Scientist: A phenylalanine sits on a strand of our target, the HTH-type transcriptional repressor GlcR from Actinomycetes, facing a nanobody. The sequences are numbered sequentially along each chain, without antibody numbering.

Target: MVITHAIPIAGRLSGNPHIALQILGGRVRGLTQAAVGQSTVEAASRLRPDIAFVGANGIHATFGLSTPDPEEAAVKAAFVTSARRVVVLADSSKLDAETLVQFAALKDVDTVITDHEPSEELSAALAEAGVDVVIA

Starting nanobody: QVQLQESGGGLVQAGGSLRLSCAASGSITKLGIVGWYRQAPGKQRELVAVIAGSITLYADSVKGRFTISRDNAKNTVYLQMDSLRPEDTAVYYCNAMRLGPDEEEYWGQGTQVTVSS

Co-folded model of the target and the binder:
Amino acid sequence: MVITHAIPIAGRLSGNPHIALQILGGRVRGLTQAAVGQSTVEAASRLRPDIAFVGANGIHATFGLSTPDPEEAAVKAAFVTSARRVVVLADSSKLDAETLVQFAALKDVDTVITDHEPSEELSAALAEAGVDVVIA
Amino acid sequence: QVQLQESGGGLVQAGGSLRLSCAASGSITKLGIVGWYRQAPGKQRELVAVIAGSITLYADSVKGRFTISRDNAKNTVYLQMDSLRPEDTAVYYCNAMRLGPDEEEYWGQGTQVTVSS
């Protein structure tokens, strides 16, 4: 299998490099289109990455983390479940937004990195869920 | 359109130090995942280090010897390489990636690091 979009978090995931390469299978631009499908979900479920970096199209106080593509959501959910630490990167346009498919609840995330302070409602929900917010 | 420019490579004796710089023409380094990769002759490209926000990650082969850091004011990511070994000889590439719906990935052209024994 040729992996053309190596995930920059591979240093932690590459405590087993072969596992990191499987995560990046497929030929797409960006990580949301990298490796999707059932074999990727099954492989991710057997891993215990130290850290997963994921993007989100929406971060919402009640709906949690979302993306518009169900297959990408399934892959993201698998890595959120299997990783020891979960870090979400999203600009402020994704705060208080919802898209079609939830892939994680706020309580499933350790850190959100964004470029603007979240709304009062979202900040309260993140704090309640134990999520650390980093303003970049 | 973002462009990445690596600098700081060169020839150094084993045990020496180099500092690589990756200057970005945009602000991708602020909310991006920025990494250093290297490729030795005849080998596959491998991850060296990653920085995302305040989070840093290192390949096991460089832990304790290399330090990745970022200067947001200069849109620049650095790789401080200490205690260099001949096996660190490679072309070092900067990569920057923005996650989310407008995902972008950029590579620099690479800078040669040669460590002589």

Colleague: That is the target's Phe53. All structures and binding changes here are computed, and none is confirmed by measurement. Each variant mutates the binder and is compared with the reference, the best design so far.

Scientist: Take L31K/N95M/E103Y. Leu31 in CDR1 rests against the target's Asp91, Ile113, Thr114 and Asp115, while Asn95 and Glu103 in CDR3 make no lasting contact. Would this swap improve our hit?

Colleague: No, it is a large predicted setback, with no reliable pose. Lysine may suit Leu31's partly nonpolar niche poorly, but any of the three could be responsible.

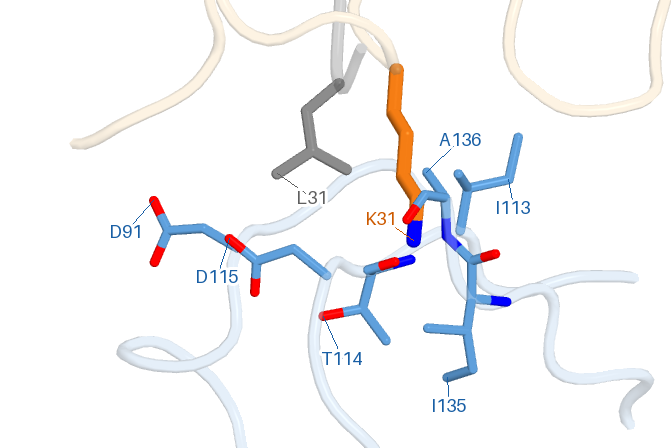
L31K overlaid on the earlier pose near the target's Asp91, Ile113 and Asp115, with the old side chain gray, the new orange and target residues blue. Each close-up shows one of several predicted models, with close polar atoms joined by dashes; some don't hold up in repeat predictions, and the text doesn't count them.

Scientist: In CDR3, Met97 grazes the target's Ala6, and Leu99 lies against its Phe53, Val54 and Gly55. How does M97I/L99F affect the favourability of binding?

Colleague: It drops sharply in the prediction. No dependable pose emerges, so contacts cannot tell us why.

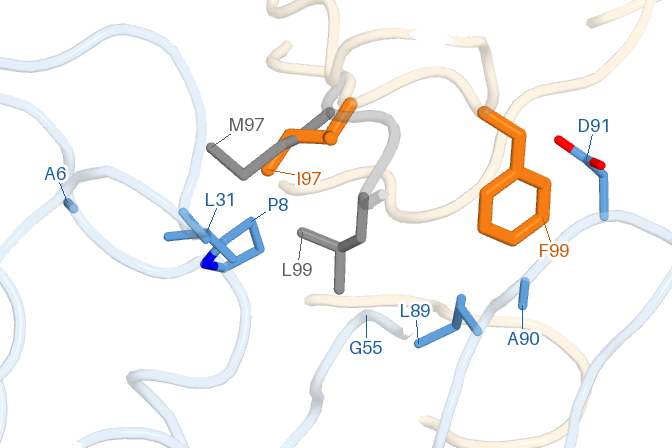
M97I/L99F overlaid on the earlier pose, near the target's Ala6, Gly55 and Leu89.

Scientist: Any penalty from L99Y/P101L/E105K? Besides Leu99, this alters Pro101, which touches the target's Lys94, and Glu105, which has no steady partner.

Colleague: Yes, a heavy predicted penalty, and the placement is uncertain. Changing bulk, rigidity and charge together might reshape CDR3.

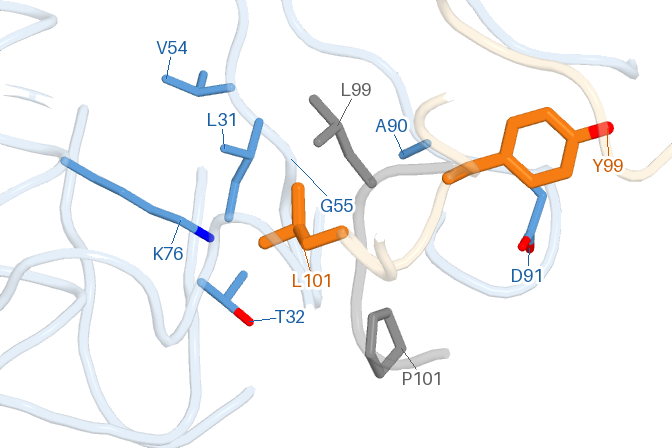
L99Y and P101L overlaid on the earlier pose, near the target's Val54, Gly55 and Asp91.

Scientist: Ile33 in CDR1 meets the target's Phe53 and Leu89, and Leu57 in CDR2 meets its Ile51. What is your estimate for I33W/L57E?

Colleague: It weakens binding, by this estimate, and leaves no trustworthy pose. Tryptophan may crowd the hydrophobic patch, though its effect is not separated from glutamate's.

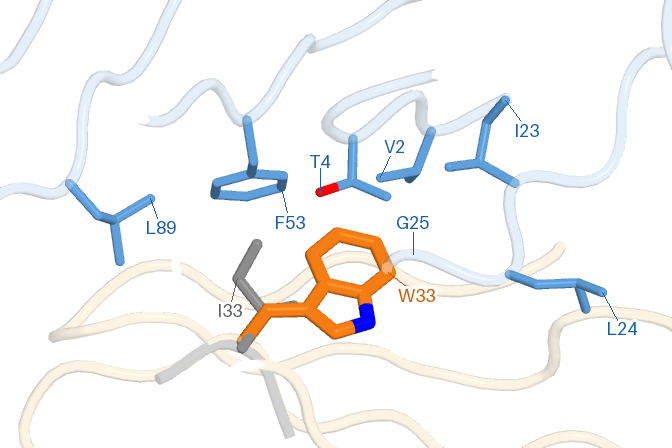
I33W beside the target's Phe53 and Leu89.

Scientist: A52L/L57R/E105Y revisits Leu57 and Glu105 and enlarges CDR2's Ala52, which touches the target's Phe53. True or false: it binds less tightly?

Colleague: True, far less tightly in the prediction, with no convincing pose. Leucine might not fit where alanine does, but that is untested alone.

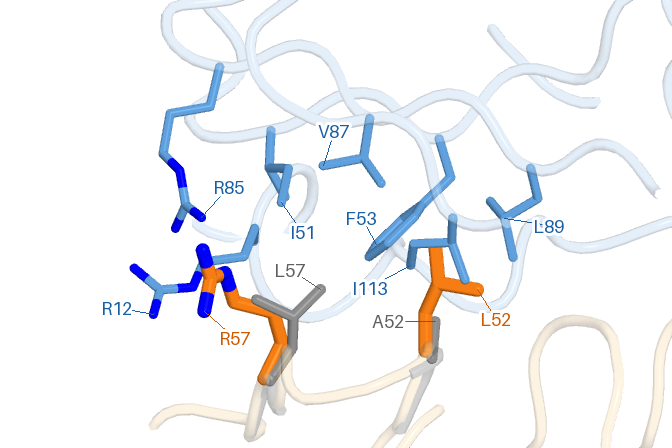
A52L and L57R overlaid on the earlier pose, near the target's Ile51, Phe53 and Val87.

Scientist: K30S/M97I/L99F adds to the earlier pair a change at CDR1's Lys30, which leans on the target's Ala136. Better or worse?

Colleague: Predicted worse than the reference. Ser30 hydrogen-bonds to that alanine's backbone, Ile97 reaches the target's His5, and Phe99 lies on its Gly55 and Leu89. The binder shifts and Pro101 leaves the target's Lys94, so the new contacts apparently fail to compensate.

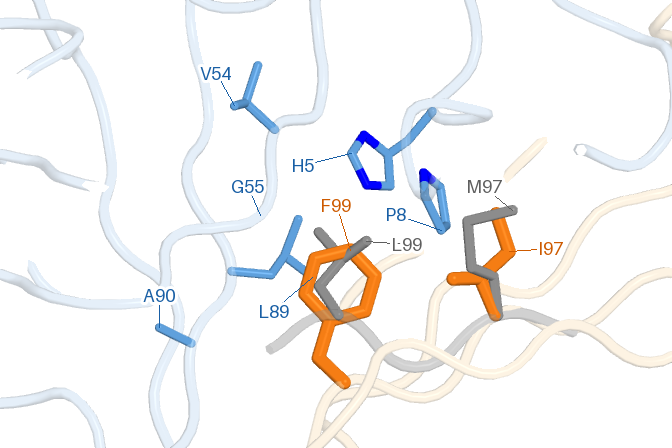
M97I and L99F near the target's His5, Gly55 and Leu89, with the old binder overlaid on the new pose.

Scientist: L31V/I33L/P101A changes residues touching the target's Asp91 region, Phe53 and Lys94, respectively. Would it improve our hit?

Colleague: Yes, a predicted improvement, and it becomes the reference. In a shifted pose, Val31 fits against the target's Ala90, Asp91, Thr114 and Asp115, and Leu33 keeps its Phe53. Ala101 touches the target's Pro68 and makes a backbone hydrogen bond to its Asn57, while the binder's Asp102 gains a salt bridge with Lys94. Removing proline may free the loop, but the credit is shared.

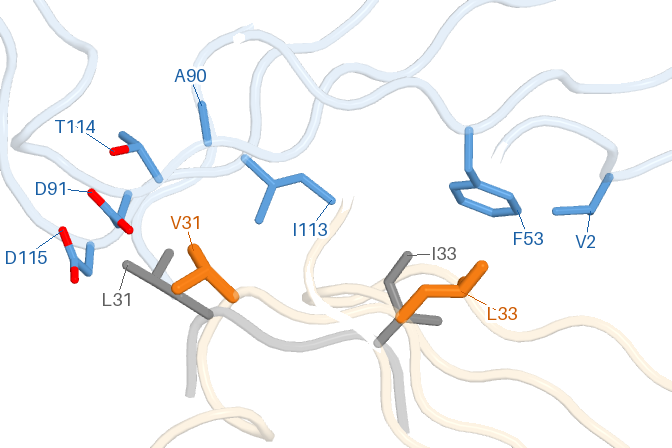
L31V and I33L against the target's Phe53, Ala90, Asp91 and Thr114.

Scientist: Met97 now has no steady contact, and CDR3's Gly100 only brushes the target's Gly55, Asn57, Glu72 and Lys76. What does M97I/G100S do to favourability?

Colleague: It goes down in the prediction. Ile97 finds the target's Leu24 and Ser100 grazes its Asp91. As the binder moves, Val31 loses Asp91, and Leu99 trades the target's Phe53 and Val54 for Leu89 and Thr114, perhaps a poor exchange.

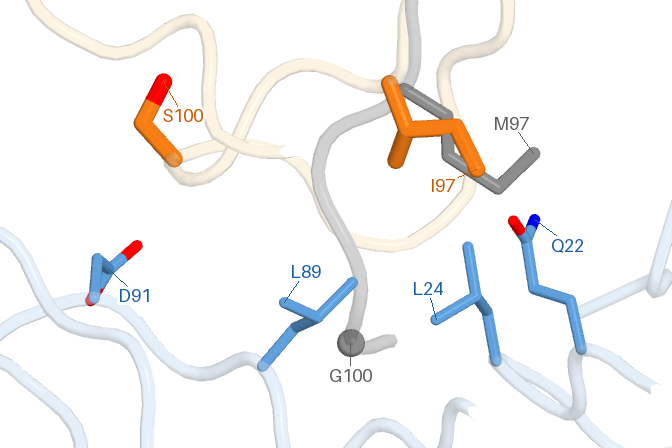
M97I/G100S near the target's Leu24 and Asp91, with the old binder overlaid on the new pose.

Scientist: Any penalty from G53A/L99F? The binder's Gly53, in CDR2, skims the target's Ile113 and Ala136, while Leu99 contacts its Phe53 and Val54.

Colleague: None; it is a predicted bonus, and both mutations carry forward. Ala53 nestles against the target's Ile113, and Phe99 covers its Gly55 and Leu89. The pose shifts, bringing Val31 onto Leu89 and Gly100's backbone into a hydrogen bond with the target's Lys94, though Asp102's salt bridge goes. Better hydrophobic packing may explain the gain. Since L99F also appears in losing variants, its value may depend on its neighbours.

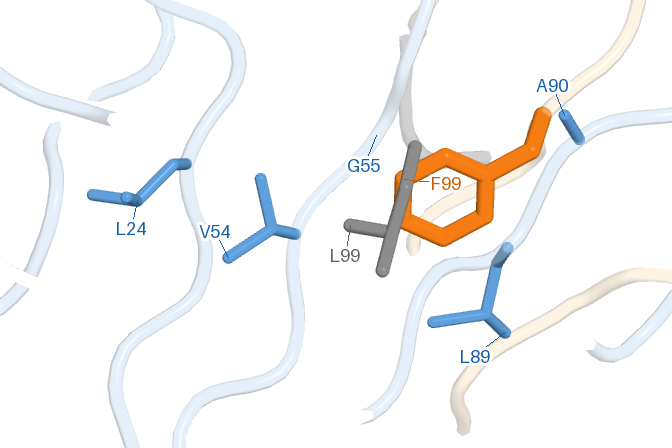
L99F near the target's Gly55 and Leu89, with the old binder overlaid on the new pose.

Scientist: Given that bond from Gly100 to the target's Lys94, would you estimate that G100H strengthens, weakens or preserves binding?

Colleague: Preserves it, by this estimate, so the reference stays. His100 keeps the bond and adds one to the target's Asp91. Both use its backbone, suggesting the side chain contributes little.

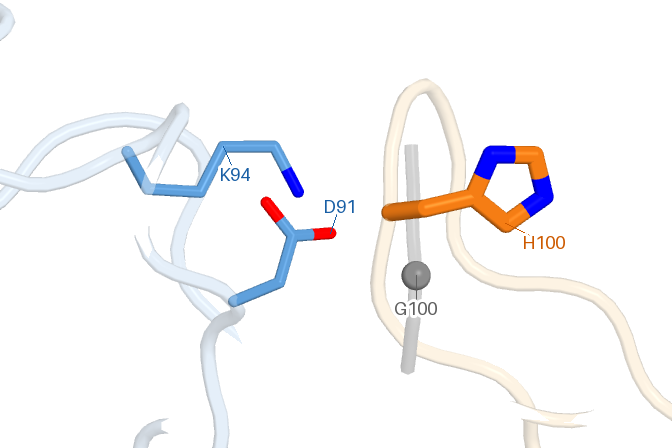
G100H beside the target's Asp91 and Lys94.

Scientist: Glu103 forms a salt bridge with the target's Lys76 but sits near its like-charged Glu72. True or false: E103Q binds less tightly?

Colleague: True, as predicted. The pose moves, and Gln103 merely skims the target's Gly55, Ala56 and Asn57. In this setting, the attraction probably outweighs the repulsion.

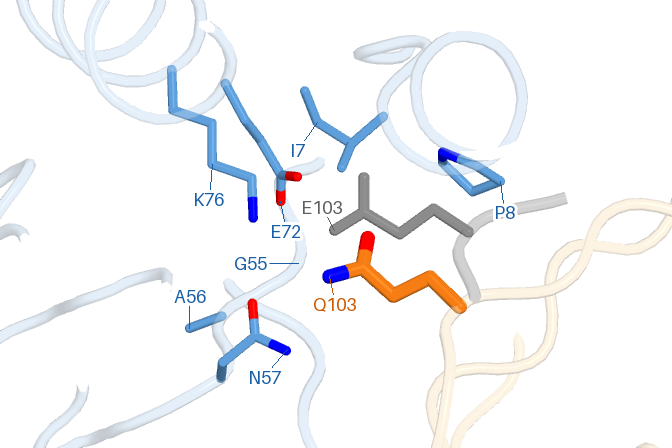
E103Q near the target's Asn57, Glu72 and Lys76.

Scientist: Leu33 presses on the target's Phe53. Would L33A bind better or worse?

Colleague: Much worse, by prediction. Ala33 hardly reaches the target's Leu89, and Val31 loses that residue as the binder shifts. Ala52 moves onto the target's Phe53, but a methyl group seemingly cannot replace leucine's hydrophobic surface.

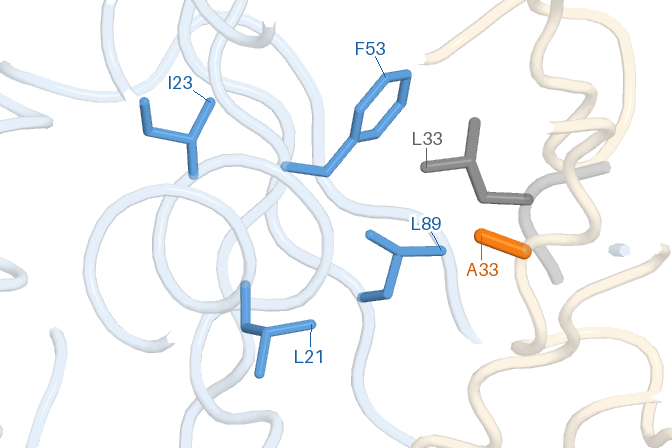
L33A near the target's Phe53 and Leu89.

Scientist: Val31 sits among the target's Leu89, Asp91 and Thr114, Ala53 on its Ile113, and Phe99 on its Gly55 and Leu89. Would V31L/A53N/F99W improve our hit?

Colleague: No, it is a major predicted setback, without a credible pose. All three side chains grow, so collective crowding is plausible.

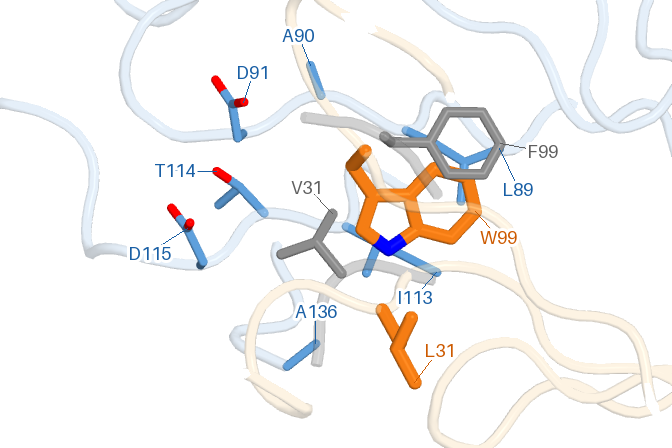
V31L and F99W near the target's Leu89, Asp91 and Thr114.

Scientist: Leu57 touches the target's Ile51 and Phe53. How does L57D affect favourability?

Colleague: It goes up in the prediction, making this the reference. Asp57 contacts the target's Val2 and Ile51, yet lies near its like-charged Asp50, and Glu103 loses its salt bridge. Those contacts do not explain a gain. The accompanying shift might, since it sets the binder's Ala52 on the target's Phe53 and the binder's Ile55 on Thr111.

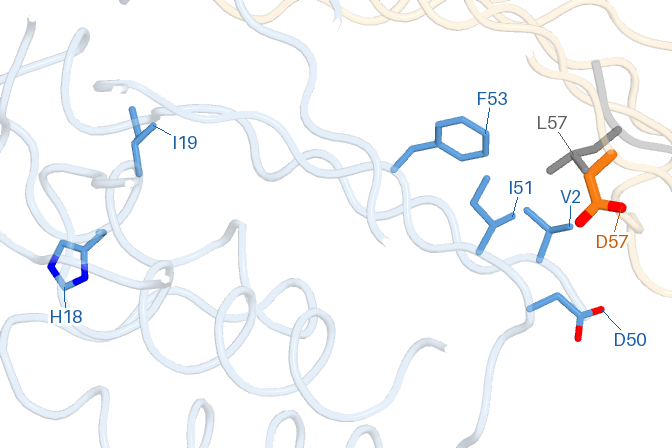
L57D near the target's Val2, Asp50 and Ile51.

Scientist: That Ile55, in CDR2, lies across the target's Phe53, Arg85, Val87 and Thr111. Any penalty from I55H?

Colleague: Yes, a large predicted one. His55 keeps the target's Val87 and hydrogen-bonds to its Thr111, but loses its Phe53 and Arg85. The binder shifts, breaking the backbone bonds from Phe99 and Gly100 to the target's Asp91 and Lys94. A polar ring seems a poor substitute for branched hydrophobic packing.

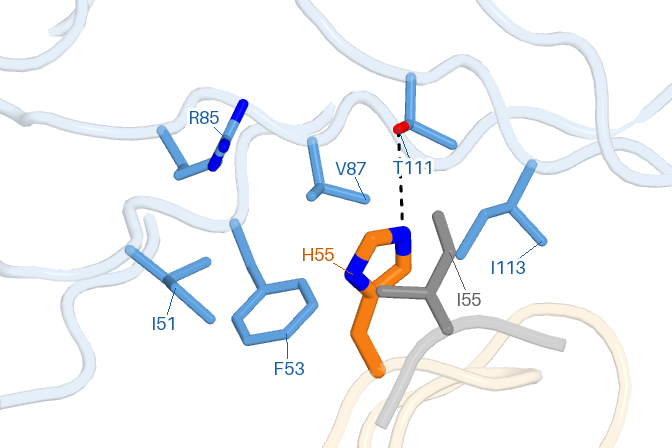
I55H near the target's Phe53, Val87 and Thr111.

Scientist: With Met97 on the target's Ala6 and Gly100 bonded to its Lys94, what is your estimate for M97I/G100S on this reference?

Colleague: Binding is preserved, by this estimate, and the reference stays. Despite a shift, Ser100 retains the backbone bond, while Ile97 moves to the target's Leu24. The same pair lost earlier, so its cost appears to depend on the surrounding interface.

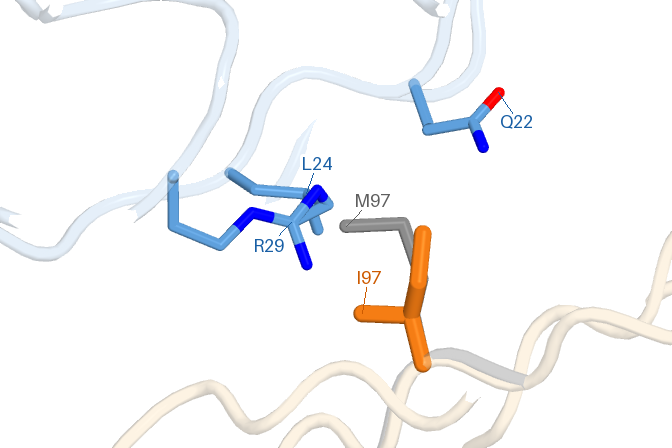
M97I near the target's Gln22, Leu24 and Arg29, with the old binder overlaid on the new pose.

Scientist: Which design is best overall?

Colleague: The one carrying L31V/I33L/G53A/L57D/L99F/P101A. It is predicted to bind far better than the start, with a confidently modelled interface.

Final nanobody: QVQLQESGGGLVQAGGSLRLSCAASGSITKVGLVGWYRQAPGKQRELVAVIAASITDYADSVKGRFTISRDNAKNTVYLQMDSLRPEDTAVYYCNAMRFGADEEEYWGQGTQVTVSS

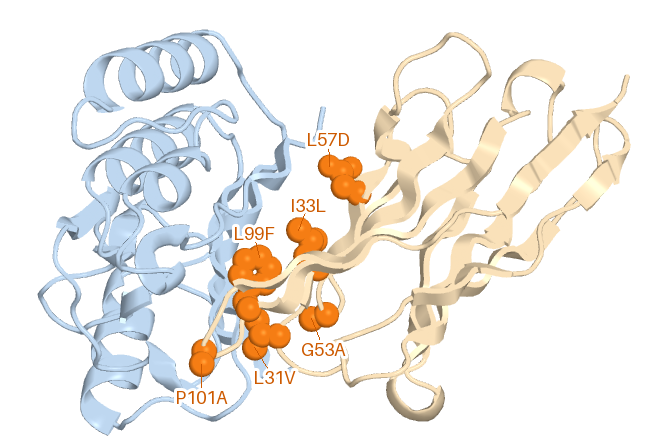
The final complex, with the target pale blue, the binder pale orange and side chains that differ from the start as orange spheres.

Scientist: So what does this target want from a binder?

Colleague: The predictions favor hydrophobic cover for its strands around Phe53, Val87, Leu89 and Ile113. On the binder, Leu33 and Ile55 have the clearest support, since shrinking the first or making the second polar is costly. Compact Val31, Ala52 and Ala53 and aromatic Phe99 complete the packing, though they are never varied alone. The backbone of binder residues 99 to 101 bonds to the target's Asp91 and Lys94, and position 100 tolerates a side chain.

The predictions also favor aspartate over leucine at binder position 57, and glutamate over glutamine at 103, at least while it can reach the target's Lys76. Avoid enlarging several packed side chains at once, or giving up hydrophobic contact for an extra hydrogen bond.